The binder covers a largely helical surface of the preprotein translocase subunit SecB from Sphingomonadaceae, together with the neighbouring strands and loops. It is a minibinder of 86 residues. All structures and binding outcomes here are computational predictions, and none comes from an assay.

Target sequence: MDPSVYNSLVARAHLRSIRMTTSEFDMKPEALDLDPDAWRNNVVAGVLDSFLEHENGSLYGVFSFKVVCRYGRKRVLSIGATYLASYRIQGACDEGACELFIERVGKVATYPYFRSLVAMLTGQAGLMMQPLPVLSFAPRSIDSAAVLEQGSQTVGTPKRRRLPAK

Starting binder: SAEDMNLDEVRLAIEHFLASPISPSLSNDDIKEALVQIAQYLLAGSGLKEARAFIDGDIAYLQLIADDGKIVILTFDIEELQRRQR

Predicted complex (target, then binder):
Amino acid sequence: MDPSVYNSLVARAHLRSIRMTTSEFDMKPEALDLDPDAWRNNVVAGVLDSFLEHENGSLYGVFSFKVVCRYGRKRVLSIGATYLASYRIQGACDEGACELFIERVGKVATYPYFRSLVAMLTGQAGLMMQPLPVLSFAPRSIDSAAVLEQGSQTVGTPKRRRLPAK
Amino acid sequence: SAEDMNLDEVRLAIEHFLASPISPSLSNDDIKEALVQIAQYLLAGSGLKEARAFIDGDIAYLQLIADDGKIVILTFDIEELQRRQR
């Protein structure tokens, strides 16, 4: 795509709102007895959908963020949320440029809302967790594959003990 | 090389980031980290070797070092960009 077409669209995009649409919080009880500084935290970010209402030039991005915190190989905390970002595009809207804008610019602009949500939820849970980094998601291809195991329980923890035969 | 870097996108993306309603809650260290990470994210595979950021007063400077050795500096008026959300 012509960079000038894309850059022009980015310059004509105006944010109207960012709204959380779903959230989830799953804390294992033993998390309260652990030092969060010893956890390894992995953040995954993605675009679930983007769509353009041609009639009014409204561009929407649906983003998913999730952090999985592990102590050793055991997941002790998982927080996820989805967000709907709404933009107004002045003038012509190239659909391919809109999709790229949501993936590249919208995602970066929306992530701080998730970072704030994590701080609020961990605060309510009484966890002494440090704030997530400002942009705490991996380069697109490599770390996304690594974090695809997020939300799994302690699968493959045979290092210490097998899960009981259940 | 420097010619492969979409500098206009980087500038505009950082402006969108700073204009977000959440941006005024960020410290200067957070802002510097974000500028570097946005550049690294957007310019991945486009000839960026290194990104560095500094803040002096209300002005942020983003230094981009291309794989051909050329240096590009982008500047942002943090206070002005954050005010756009009012």

Each mutant is built on and compared with the reference, the best design so far, beginning with the starting binder. Edits always refer to binder residues.

## Mutant 1

Q: Is it correct to say that R86Y outperforms the reference in predicted binding?

A: Correct, by a wide margin, and it becomes the reference. In the binder's terminal loop, Arg86 has no steady target contact, whereas Tyr86 lies against target Leu15 and Arg16. The ring probably covers their nonpolar carbons without bringing a positive charge near Arg16.

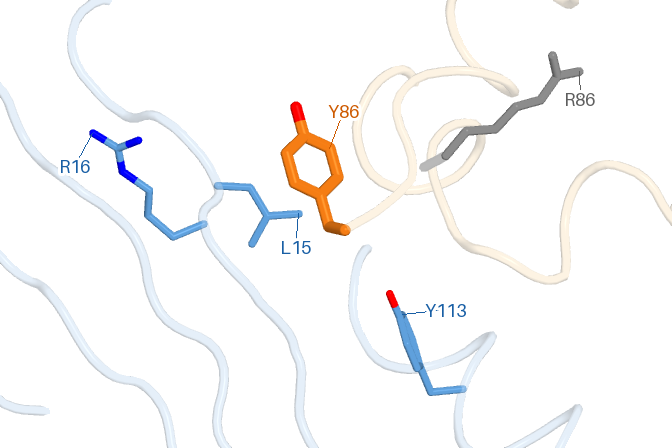
R86Y near target Leu15, Arg16 and Tyr113, with the old side chain gray, the new one orange and target residues blue. Here and below, any dashes link polar atoms that lie close in one sampled model; only those that persist from model to model count as bonds in the text.

## Mutant 2

Q: Is L26G/L42D predicted to be a poorer binder than the reference?

A: Yes, much poorer, so both edits are dropped. Binder loop residue 26 stops grazing target Arg115. In helix 2, Leu42's packing and backbone hydrogen bond with target Arg104 give way to a backbone bond from Asp42 to target Arg140. The pose shifts, and binder Ala13 leaves target Val105 and Val108. Lost nonpolar packing is a plausible cause, though neither edit is isolated.

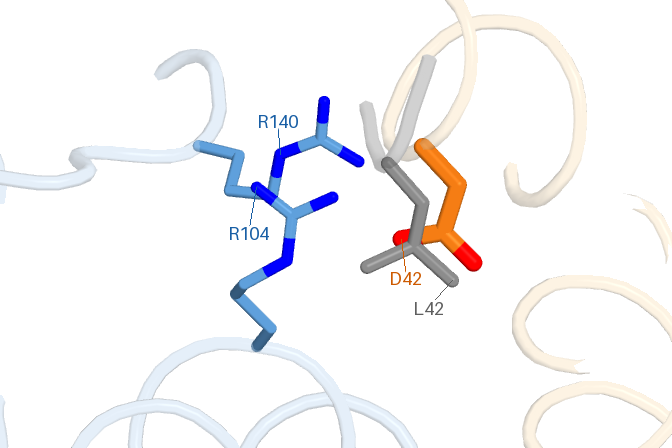
L42D with target Arg104 and Arg140.

## Mutant 3

Q: Would L26F make the binder better?

A: Probably not; predicted binding looks unchanged, and Leu26 stays. Like leucine, phenylalanine only skims target Arg115, adding a faint touch on target Pro112. This loop position seems too peripheral to reward a ring.

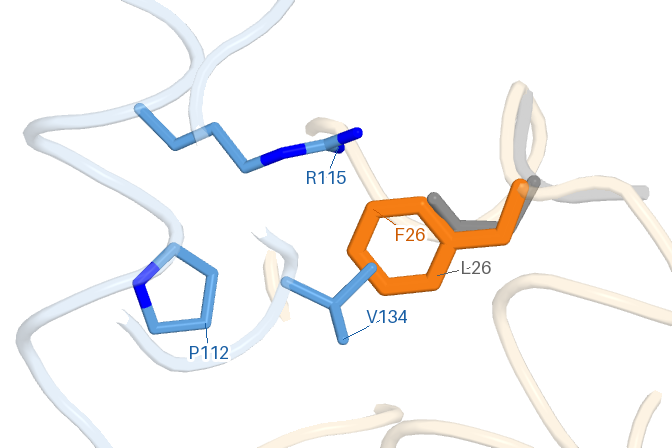
L26F with target Pro112, Arg115 and Val134.

## Mutant 4

Q: Can you say whether A34S raises predicted binding?

A: It doesn't; it lowers it sharply, so Ala34 stays. Both side chains meet target Val134 from helix 2, but a hydroxyl probably suits that nonpolar neighbour poorly. Binder Ala13 also loses target Val105 and Val108, and binder His16 its hydrogen bond to target Tyr87.

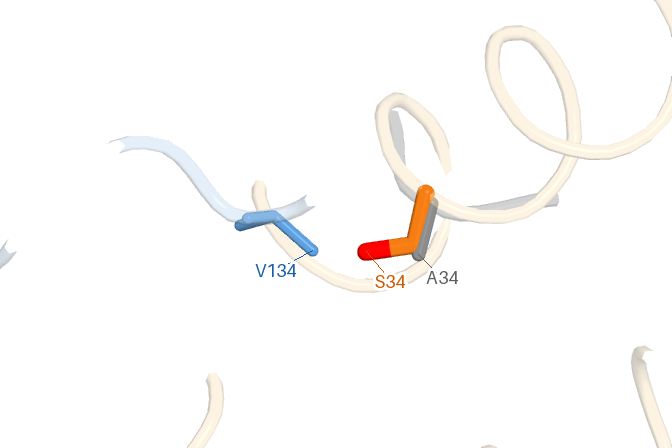
A34S with target Val134.

## Mutant 5

Q: Is it correct that D30E is predicted to outperform the reference?

A: Correct, and it is carried forward. In helix 2, Glu30 keeps aspartate's contact with target Val134 and adds a salt bridge to target Arg115. The extra methylene probably brings the charge within reach.

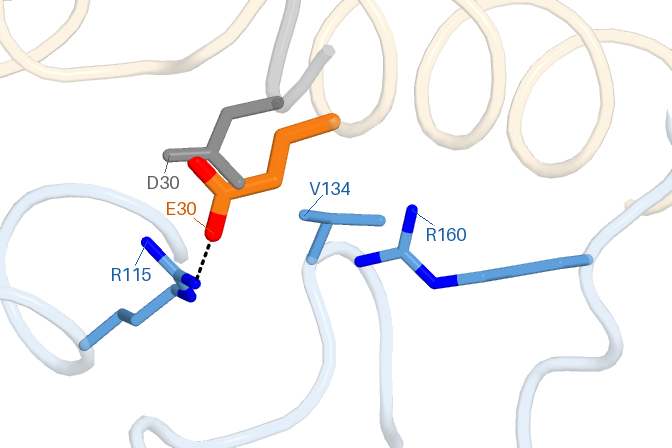
D30E with target Arg115, Val134 and Arg160.

## Mutant 6

Q: Is A53K expected to bind more poorly than the reference?

A: Yes, far more poorly, and it is dropped. Neither residue at this strand 1 position steadily contacts the target, yet the pose moves and binder Ala13 loses target Val108. The long, charged lysine may disturb the binder's own packing.

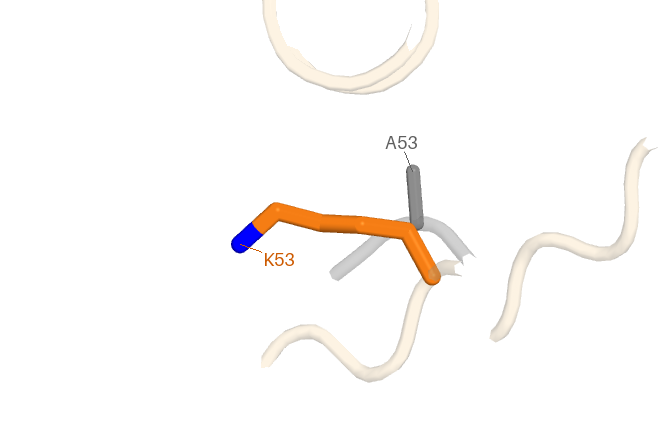
A53K, with no target residue close enough to draw.

## Mutant 7

Q: Would A53F improve the binder?

A: Probably not; predicted binding looks far worse, so Ala53 stays. Phenylalanine has no lasting target contact either, so contacts don't explain the loss. The fold may lack room for a large side chain here.

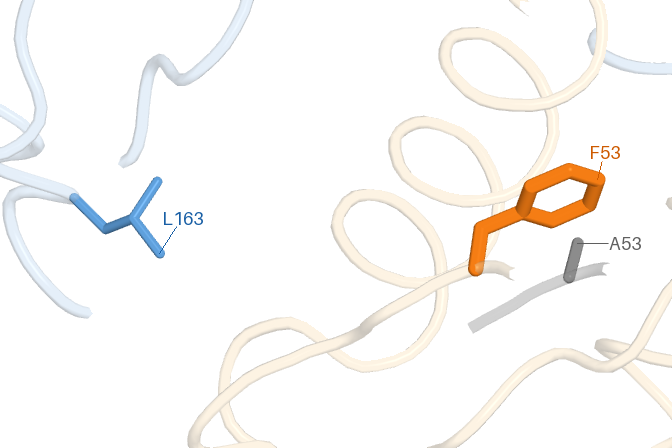
A53F with target Leu163.

## Mutant 8

Q: Does E50G/Y86W raise computed binding?

A: It doesn't; it lowers it, and the reference stands. Binder position 50, in strand 1, has no steady target contact before or after. Trp86 keeps target Leu15 but loses Arg16, and the pose shifts. An ill-fitting ring or a strand loosened by glycine could be responsible.

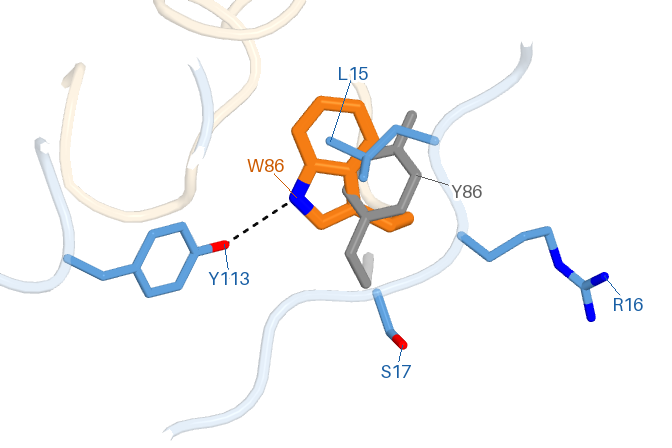
Y86W with target Leu15, Arg16, Ser17 and Tyr113.

## Mutant 9

Q: Is it correct to expect I38W to outperform the reference?

A: Incorrect; it is predicted to underperform badly, so Ile38 stays. From helix 2, isoleucine nestles against target Val108 and Leu135. Tryptophan keeps both and adds target Phe137, but binder Glu30 and Glu33 lose target Val134, and binder Tyr86 loses target Arg16. Its bulk probably pries other contacts apart.

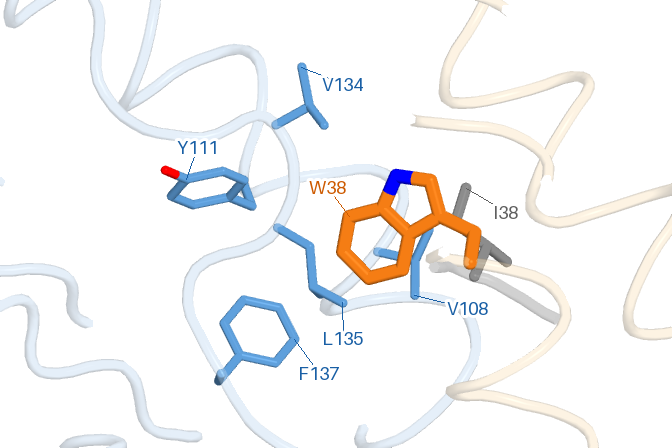
I38W with target Val108, Val134, Leu135 and Phe137.

## Mutant 10

Q: Is D8E modelled as a poorer binder than the reference?

A: No, as an equivalent one, and Asp8 stays. In helix 1, aspartate brushes target Val10, while glutamate brushes Val10 and Ala11. Neither neighbour offers a charge to pair with.

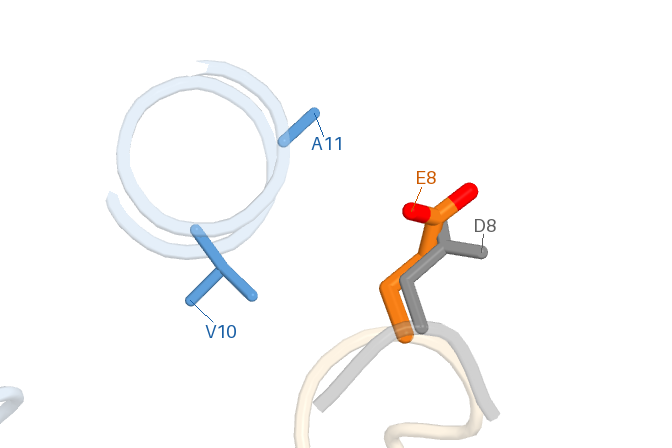
D8E with target Val10 and Ala11.

## Mutant 11

Q: Would L26D/Y86L make a better binder?

A: Probably not; it looks far worse in the prediction and is dropped. Asp26 loses the light touch on target Arg115, and Leu86 holds target Leu15 but not Arg16. The pose shifts, costing contacts with target Val108, Ala109 and Pro112. Both replacements for Tyr86 lose Arg16, which may matter, but each comes with another edit.

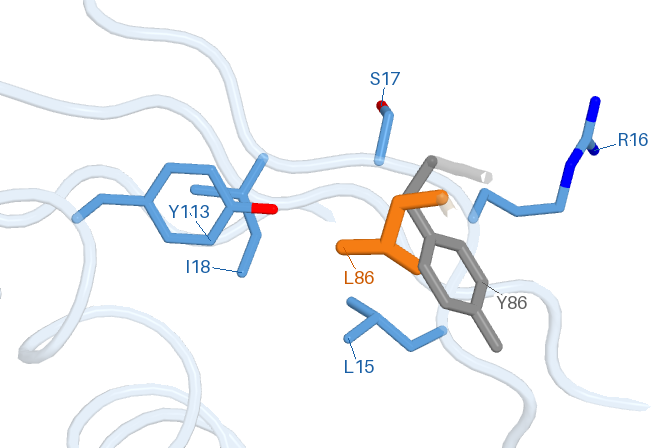
Y86L with target Leu15, Arg16, Ser17 and Ile18.

## Mutant 12

Q: Can you say whether A53G raises predicted binding?

A: It doesn't; the prediction is flat, and Ala53 stays. Glycine, like alanine, has no steady target contact. Set beside lysine and phenylalanine, it suggests that this position needs to be small.

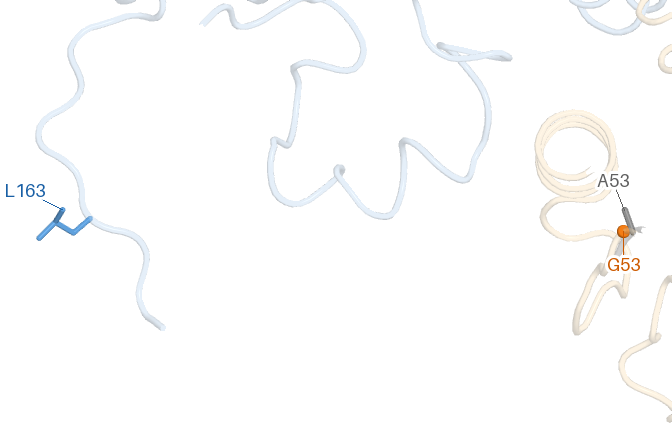
A53G with target Leu163.

## Mutant 13

Q: Is it correct that A34L beats the reference in computed binding?

A: Incorrect; it underperforms and is dropped. Leucine retains alanine's contact with target Val134, and binder Phe17 gains target Tyr111, so contacts alone don't explain it. Together with serine's larger penalty, this suggests a snug, nonpolar site.

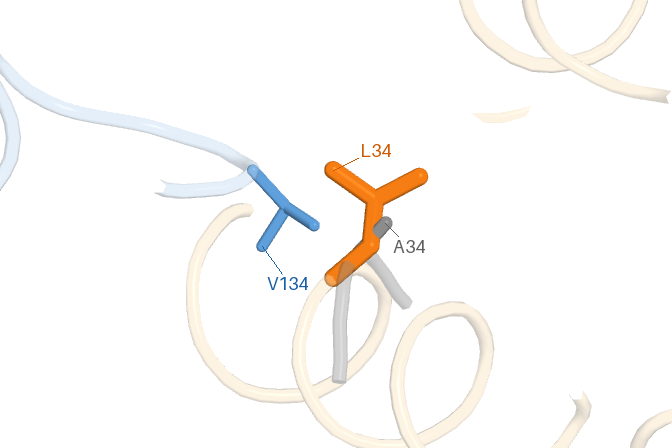
A34L with target Val134.

## Mutant 14

Q: Is I22D predicted to be a poorer binder than the reference?

A: No, a better one, and it becomes the reference. In the loop after helix 1, Asp22 preserves isoleucine's contacts with target Pro112 and Ser116, adding packing and a salt bridge with target Arg115. Charge pairing probably explains the gain.

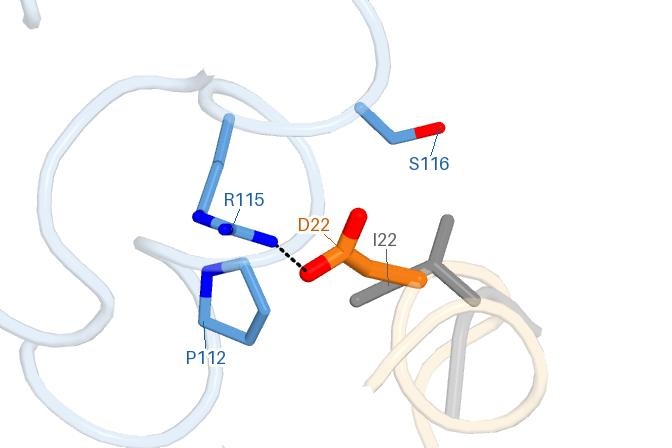
I22D with target Pro112, Arg115 and Ser116.

## Mutant 15

Q: Would Q40M make the binder better?

A: Probably not; modelled binding looks the same, and Gln40 stays. Neither side chain steadily engages the target from this spot in helix 2, so methionine seems to have nothing to grip.

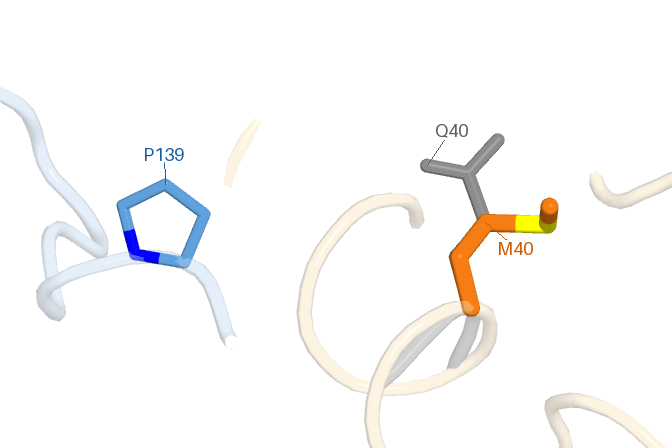
Q40M with target Pro139.

## Mutant 16

Q: Does H16Y/F17Y raise predicted binding?

A: It does, and both helix 1 edits are kept. Tyr16 retains histidine's packing against target Leu15, Tyr87 and Ala109 and adds Val105, which binder Ala13 loses. Its hydrogen bond moves from target Tyr87 to the backbone of Leu15. Tyr17 stays on target Pro112 and gains a hydrogen bond to the backbone of target Val134. Both hydroxyls may help, but neither edit is tested alone.

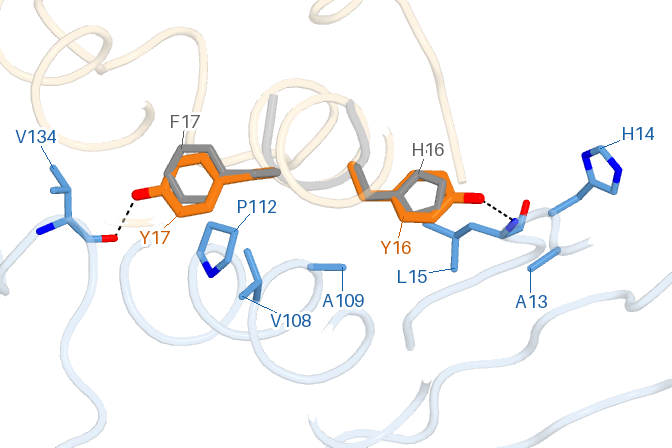
H16Y/F17Y with target Leu15, Ala109, Pro112 and Val134.

## Mutant 17

Q: Is it correct to say that Y41F outperforms the reference?

A: Incorrect; predicted binding is on par, and Tyr41 stays. In helix 2, Phe41 keeps target Val108 and Phe137 and gains Arg104, while giving up target Leu135 and the hydrogen bond to Lys107. The ring seems to matter more than its hydroxyl.

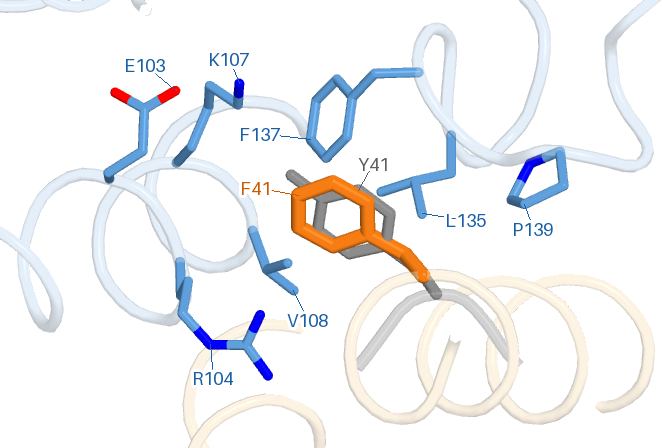
Y41F with target Arg104, Lys107, Val108, Leu135 and Phe137.

## What this target wants

The best design overall is mutant 16, which carries H16Y/F17Y/I22D/D30E/R86Y and is predicted to bind far better than the starting binder.

Final sequence: SAEDMNLDEVRLAIEYYLASPDSPSLSNDEIKEALVQIAQYLLAGSGLKEARAFIDGDIAYLQLIADDGKIVILTFDIEELQRRQY

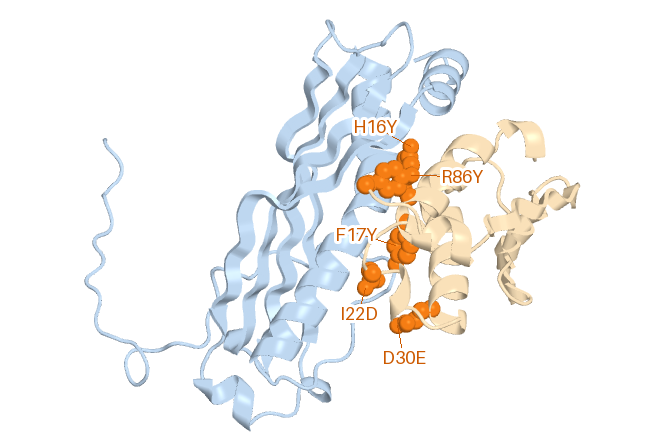
The final complex, with the target pale blue, the binder pale orange and side chains that differ from the start as orange spheres.

The predictions favor acidic side chains that reach target Arg115, namely binder Asp22 and Glu30. They favor tyrosine at binder position 86, against target Leu15 and Arg16, and tyrosines together at 16 and 17, combining packing with hydrogen bonds to the target backbone. Along helix 2, they favor Ala34, Ile38 and an aromatic ring at 41 over target Val108, Val134, Leu135 and Phe137. Binder Glu9 and Leu42 hold target Arg104, though neither is edited alone.

They disfavor serine or leucine at binder position 34, tryptophan at 38 and large side chains at 53, even though that position lies outside the interface. The paired edits that remove Leu42 or Tyr86 also lose ground, while the single edits at 8, 26 and 40 make little predicted difference.